# Designing a minibinder for xanthine phosphoribosyltransferase

The target is xanthine phosphoribosyltransferase from Bacillota, an enzyme of purine salvage.

Target sequence: MKLLEEIIQEKGKVKSEEIVDVSSFLNAQVDPKVMEALGKDFADFYADYDFDLFVTVETSGIAPSVFAALYANKPLIIIKKSLTEKDDPKFIQQSCFSFTKKNGYHLTVPKHLIEGKRVILLDDFLAKGSVVHNVDKLLTQANASLVATGICISKNFQPGYQMLVDEGHDLYCQAQIESIDVDSGIITFKS

Starting 64-residue binder: SDDFMGFASEKDAAEVAEALVEWILERYGPERAEAELRAELAIFGVDDPKDIERFLEVLEKYRR

Modelled complex:
Amino acid sequence: MKLLEEIIQEKGKVKSEEIVDVSSFLNAQVDPKVMEALGKDFADFYADYDFDLFVTVETSGIAPSVFAALYANKPLIIIKKSLTEKDDPKFIQQSCFSFTKKNGYHLTVPKHLIEGKRVILLDDFLAKGSVVHNVDKLLTQANASLVATGICISKNFQPGYQMLVDEGHDLYCQAQIESIDVDSGIITFKS
Amino acid sequence: SDDFMGFASEKDAAEVAEALVEWILERYGPERAEAELRAELAIFGVDDPKDIERFLEVLEKYRR
Repeated sequence: MKLLEEIIQEKGKVKSEEIVDVSSFLNAQVDPKVMEALGKDFADFYADYDFDLFVTVETSGIAPSVFAALYANKPLIIIKKSLTEKDDPKFIQQSCFSFTKKNGYHLTVPKHLIEGKRVILLDDFLAKGSVVHNVDKLLTQANASLVATGICISKNFQPGYQMLVDEGHDLYCQAQIESIDVDSGIITFKS
Repeated sequence: SDDFMGFASEKDAAEVAEALVEWILERYGPERAEAELRAELAIFGVDDPKDIERFLEVLEKYRR
């Protein structure tokens, strides 16, 4: 998606060979016109897919996912993160570990919203792919299925992209970063 | 989404290893712990044998 690549080059801040800061338009300050365009692109891409609903994980994936749900005429379910396990059978949970926070957490969703559903996951970033794996485990507990995964920005120099492809995931990434040159500030996308 | 960027220092790596091993053991028990630890390391792209050995040494300490 050329629009997203152009915005990343214009407004992204290169912090290292592995980090581009997109807080000015994606994950802190939300540009609604940009989010609408990203959401519409997802809706167009999935227009002929047979699925029941979208999911996203809080927080930064919500904005583009709401627009995708709007244009696709599908519900969106927001999977929540919790530090404490919810002892309530109305909820399904998946225990996860955060290398960054050095602790466990839980993905949590009301069971009745996803049970038996065919689901497309939308998220803002792909680096290691742990979110996709943990959402897949969560859905499996509910006898739901992960039909496809849509990502705004993938870091293809991280292991997640190729690992998910090799595992047979249906993966669509709007902007695929191949490399970051910290000295020049140039971001190279997959052509 | 969780965007792990690698270990900041040897101290950081040691703290992650202690926390992850404890979490693994609590969730899966000692018999499955090594297999589940290796799976988590692979998902997060920790593939250097020396780094993997660090985590396995911590696990072995908790088995004693």

The target site includes a strand and loop bearing Phe97, Phe99 and Lys102, and a second loop running from Asp124 into a helix at Ser130. All structures and binding changes here come from computation, not measurement. Each round alters the baseline, meaning the best binder so far.

## Round 1: position 16

With phenylalanine in place of Val16, the binder is predicted to fall far short of the baseline. Valine, in the first helix, rests against the target's Phe99 and Lys102, whereas the variant cannot be placed reliably on the target. The ring is probably too bulky for this space, and valine stays.

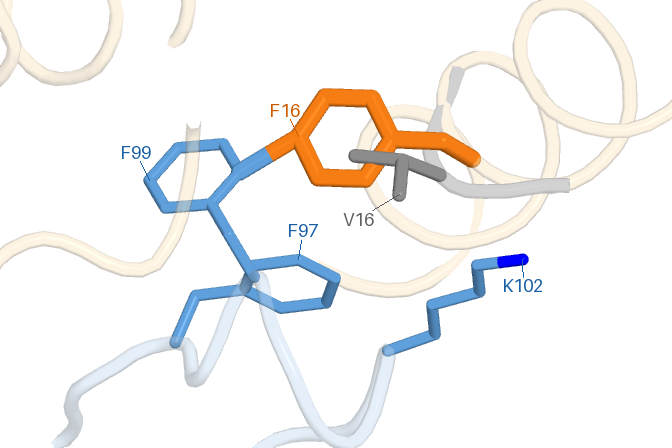
Phenylalanine in place of Val16 near the target's Phe97, Phe99 and Lys102, with the old side chain gray, the new one orange and target residues blue. Only one of the repeated predictions is pictured each time, with dashes for its possible hydrogen bonds; the text follows the consensus of the predictions, so the two can differ.

## Round 2: positions 5 and 16

Aspartate in place of Met5, with threonine in place of Val16, is predicted to bind far better than the baseline. Met5, in the opening loop, lay against the target's Glu18. Aspartate instead meets the target's Ala127, forms a salt bridge with Lys155 and hydrogen-bonds to Gln158. Threonine, similar to valine in size, keeps the contact with target Phe99.

Binder Ser1 also gains hydrogen bonds to the target's Ser60, Asp124 and Phe125, while binder Glu15 loses its salt bridge to target Lys102. Better anchoring of the loop is a plausible explanation, though neither substitution is tested alone. Both carry forward.

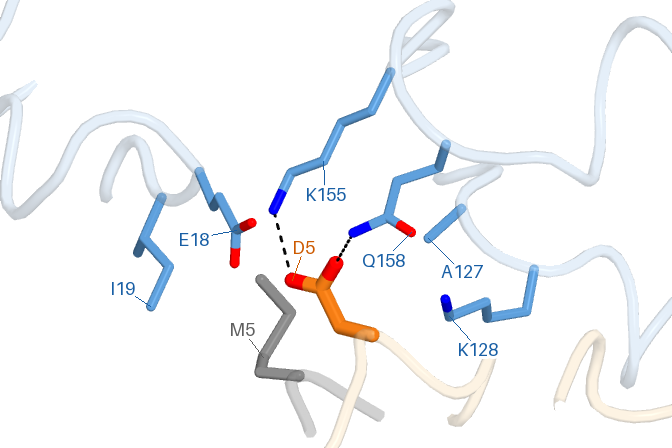
Aspartate in place of Met5, with the target's Glu18, Ala127, Lys155 and Gln158.

## Round 3: positions 3 and 23

Threonine in place of Asp3, with histidine in place of Trp23, is expected to weaken binding greatly. In the baseline, Asp3 hydrogen-bonds to the target backbone from Ala127 to Val131, an arrangement typical of an anion cradled by amide groups. Neutral threonine loses that network and only grazes the target's Thr100 and Phe125.

In the first helix, histidine keeps tryptophan's contacts with target Ser95, Cys96 and Phe97 but misses Gly104. The loop's losses look more serious, but either change could contribute. Neither is kept.

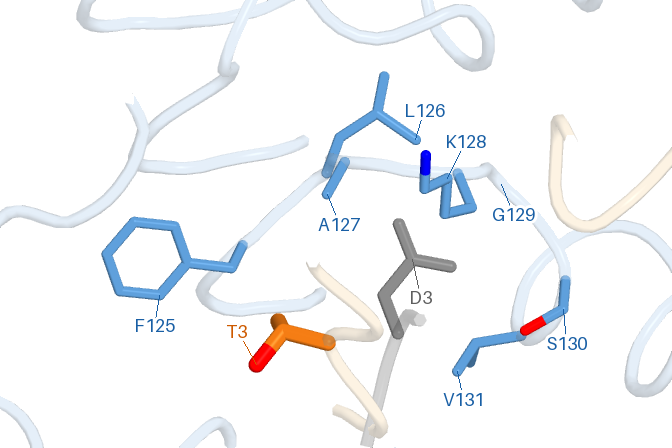
Threonine in place of Asp3, with the target's Phe125 through Val131.

## Round 4: positions 42 and 43

Where isoleucine in place of Ala42 joins leucine in place of Ile43, predicted affinity is roughly preserved. Both lie in the second helix. Position 42 only brushes the target's Met163, before and after. Leucine still contacts target His133, but loses the backbone hydrogen bond to it and the contact with Ser130. This edge appears tolerant, and the baseline stands.

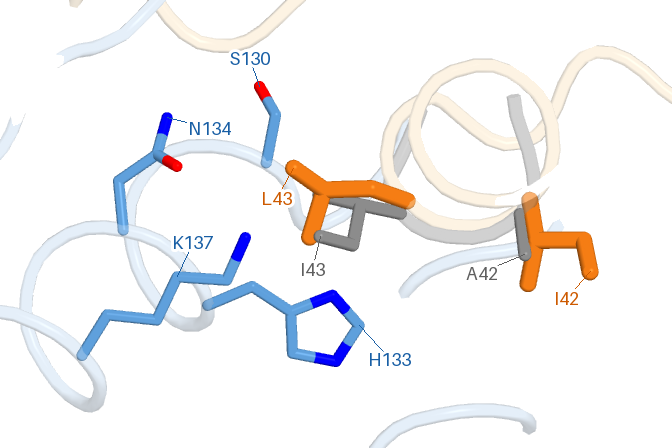
Leucine in place of Ile43 and isoleucine in place of Ala42, with the target's Ser130, His133, Asn134 and Lys137.

## Round 5: positions 12 and 16

The variant with glutamine in place of Asp12 and tryptophan in place of Thr16 is severely impaired in predicted binding. Asp12 formed a salt bridge with the target's Lys102, and Thr16 touched its Phe99. No dependable bound structure emerges now. Crowding at position 16 would fit round 1, though the lost charge may also matter. Both substitutions are dropped.

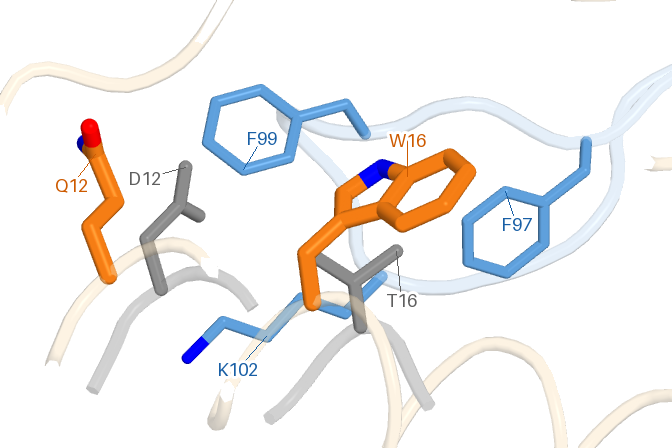
Tryptophan in place of Thr16 and glutamine in place of Asp12, with the target's Phe97, Phe99 and Lys102.

## Round 6: position 40

Glutamine in place of Glu40 is likely a wash for predicted binding. This second-helix residue gives up a salt bridge with the target's Lys137 and retains only a faint contact with Phe97. Meanwhile, binder Arg27 gains a salt bridge with target Glu85, which may compensate. The baseline keeps glutamate.

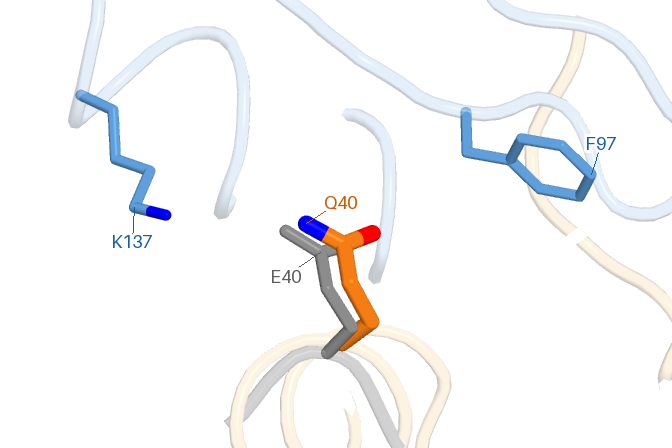
Glutamine in place of Glu40, with the target's Phe97 and Lys137.

## Round 7: position 12

Assessed with tryptophan in place of Asp12, the binder is predicted to underperform the baseline badly. A small acid paired with the target's Lys102 becomes a large neutral ring, and the binder's placement turns uncertain. Lost charge, added bulk or both could be responsible. Aspartate stays.

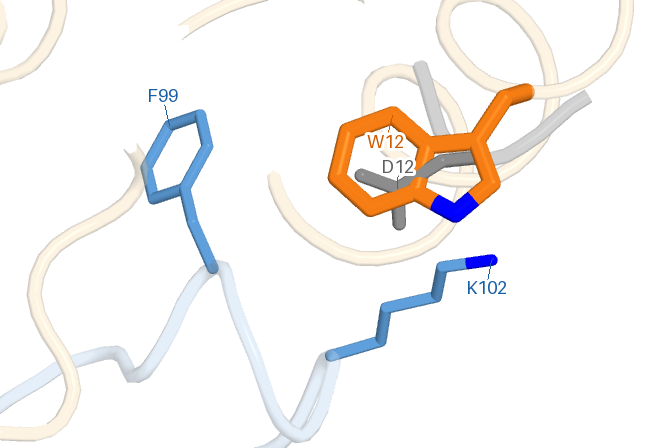
Tryptophan in place of Asp12, with the target's Phe99 and Lys102.

## Round 8: position 42

Versus the baseline, glycine in place of Ala42 is predicted to bind about equally well. Both residues have only marginal contact with the target's Met163. Together with round 4, this suggests that side-chain size matters little here. Alanine is retained.

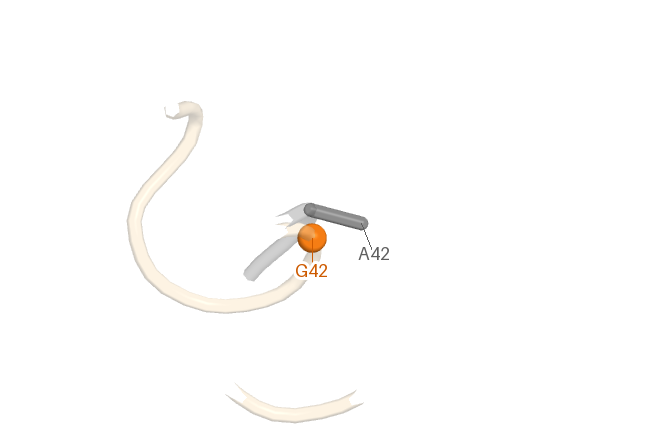
Glycine in place of Ala42, with no target residue close enough to be drawn.

## Round 9: positions 4 and 12

Aspartate in place of Phe4, with glycine in place of Asp12, is expected to weaken binding sharply. Phe4 lay against the target's Phe99 and Lys128, while its backbone hydrogen-bonded to Lys128 and Ser130. The variant has no trustworthy binding position. It removes both that aromatic ring and the acid facing target Lys102, and glycine may loosen the first helix, so the cause is unresolved. Neither change is kept.

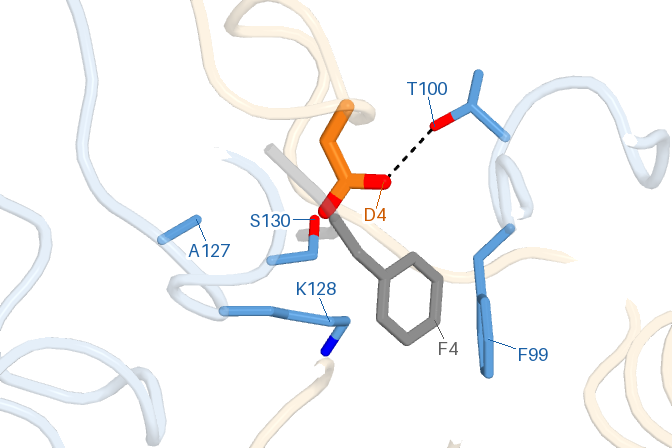
Aspartate in place of Phe4, with the target's Phe99, Lys128 and Ser130.

## Round 10: positions 5 and 16

With leucine in place of Asp5 and asparagine in place of Thr16, predicted affinity drops steeply. Leucine cannot reproduce aspartate's polar bonds to the target's Lys155 and Gln158, and finds no lasting contact. Binder Asp3 also loses part of its hold. Asparagine keeps the contact with target Phe99 and adds a hydrogen bond to Lys102, so position 5 seems the likelier cause. The baseline stands.

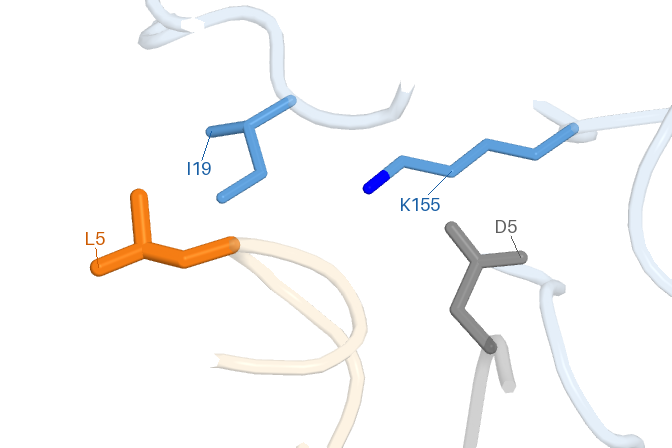
Leucine in place of Asp5, with the target's Ile19 and Lys155 and the old binder laid onto the new pose.

## Round 11: positions 20 and 44

Binding-wise, the variant with serine in place of Leu20 and leucine in place of Phe44 is predicted to be heavily impaired. Leu20, in the first helix, spanned the target's Phe97 and Phe99, while serine reaches only Phe97. In the second helix, Leu44 still meets target Phe99 and Ser130. Although binder Phe55 gains contact with Phe99, the smaller side chains probably cover this aromatic patch less well. Both are discarded.

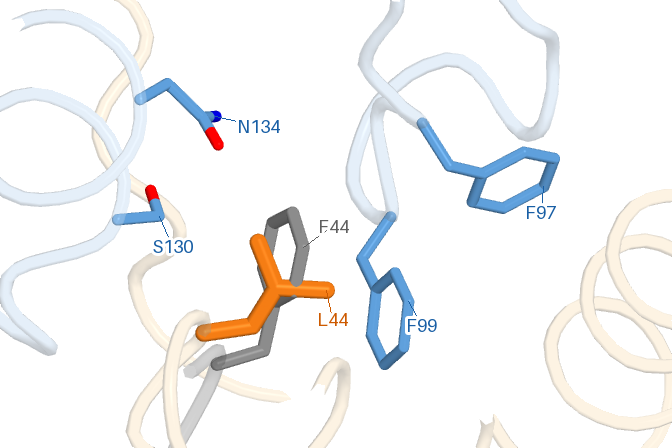
Leucine in place of Phe44, with the target's Phe97, Phe99, Ser130 and Asn134.

## Round 12: positions 5 and 45

Threonine in place of Asp5, with aspartate in place of Gly45, is likely a large setback for predicted binding. Threonine lies against the target's Glu18, as methionine did, abandoning Lys155 and Gln158, and binder Ser1 loses several contacts. Asp45, in the loop after the second helix, rests on target Pro159, which glycine only skimmed. The pattern again suggests that position 5 needs its charge, though Asp45 may share the cost. Neither carries forward.

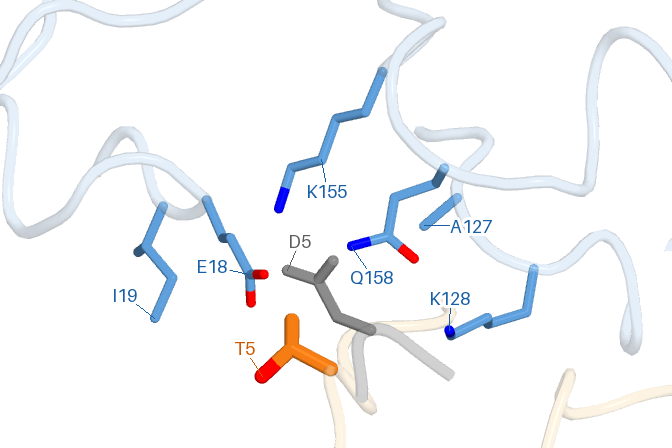
Threonine in place of Asp5, with the target's Glu18, Ala127, Lys155 and Gln158.

## Round 13: positions 28 and 44

With phenylalanine in place of Tyr28 and histidine in place of Phe44, the binder is predicted to outperform the baseline. Position 28, in the first helix, has no persistent target contact either way. Histidine keeps a ring against the target's Phe99 and Ser130 and adds a hydrogen bond to the Phe97 backbone, which phenylalanine's side chain cannot make.

Binder Phe55 gains contact with target Phe99, and binder Asp2 trades a salt bridge with target Lys81 for a hydrogen bond to Ser98. Histidine offers the more direct explanation, but its effect is not isolated. Both substitutions enter the baseline.

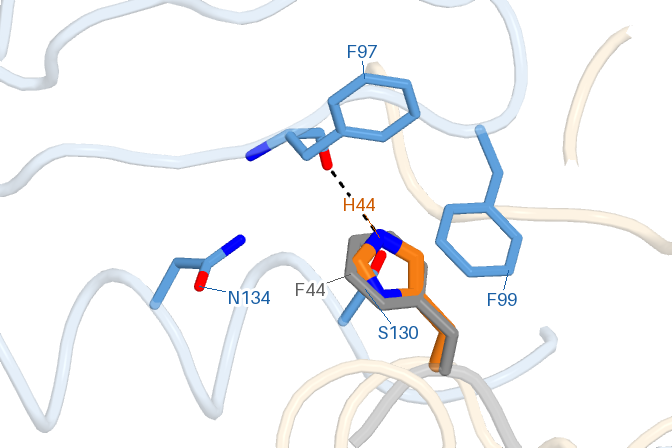
Histidine in place of Phe44, with the target's Phe97, Phe99, Ser130 and Asn134.

## Round 14: positions 2 and 12

Versus the baseline, glutamate in place of Asp2 with glutamine in place of Asp12 is predicted to bind far worse. The longer Glu2 leaves the target's Ser98 for salt bridges with Lys81 and Lys101, while binder Asp3 and Phe4 lose hydrogen bonds. Gln12 scarcely reaches target Lys102, which pairs with binder Glu15 instead. The new salt bridges apparently cannot offset a disturbed loop and the loss of Asp12. Both aspartates stay.

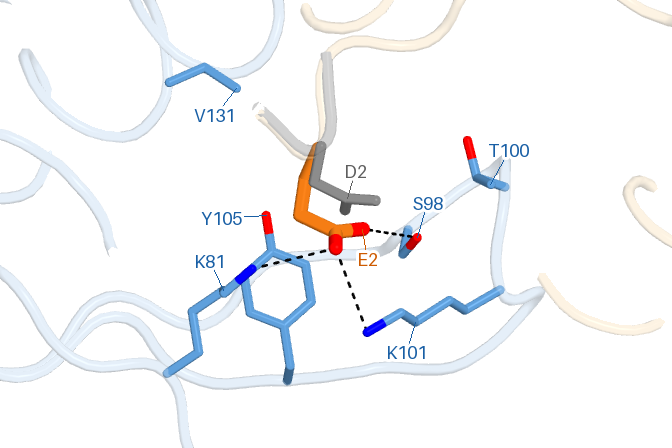
Glutamate in place of Asp2, with the target's Lys81, Ser98 and Lys101.

## Round 15: position 40

Glutamine in place of Glu40 is expected to improve binding on this baseline. Unlike in round 6, glutamate has no salt bridge to lose, being only loosely in touch with the target's Phe97, Phe99 and Lys137. Glutamine stays lightly against the two rings, and binder Ile43 exchanges a backbone hydrogen bond with target Ser130 for a packing contact. Removing an unpaired charge may help, but the contacts do not clearly explain the gain. Glutamine is kept.

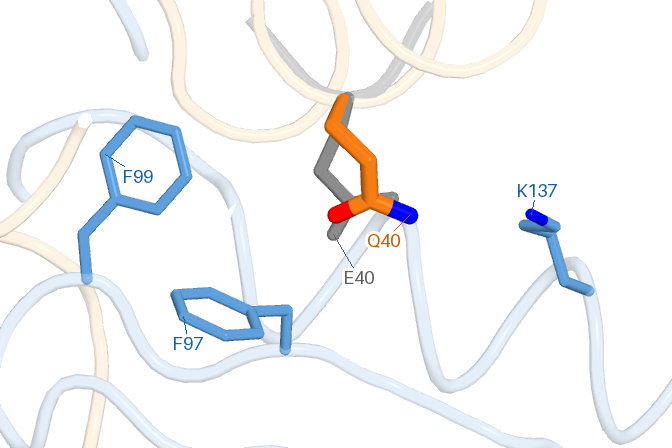
Glutamine in place of Glu40, with the target's Phe97, Phe99 and Lys137.

## The final design and what the target favors

The best design carries Asp5, Thr16, Phe28, Gln40 and His44. It is predicted to bind far better than the starting binder, with a confidently modelled interface.

Final sequence: SDDFDGFASEKDAAETAEALVEWILERFGPERAEAELRAQLAIHGVDDPKDIERFLEVLEKYRR

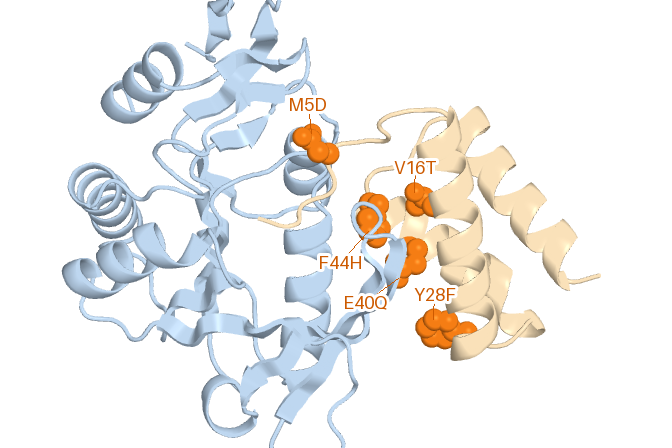
The whole final complex, with the target pale blue, the binder pale orange and side chains that differ from the start as orange spheres.

The predictions favor an opening loop anchored by short polar side chains. Binder Ser1 bonds around target Asp124, Asp3 engages the backbone from Ala127 to Val131, and Asp5 meets Lys155 and Gln158. In the first helix, they favor Asp12 opposite target Lys102.

The target's Phe97 and Phe99 appear to want hydrophobic cover, supplied by binder Phe4, Phe7, Leu20 and Trp23, with a compact residue at 16 and a hydrogen-bonding ring at 44. Position 42 is permissive, and the benefit of glutamine at 40 depends on its surroundings.

The predictions argue against large aromatics at 12 or 16. Less certainly, since these changes came in pairs, they disfavor neutralizing Asp3 or Asp5, lengthening Asp2, and putting small polar residues at 4 or 20.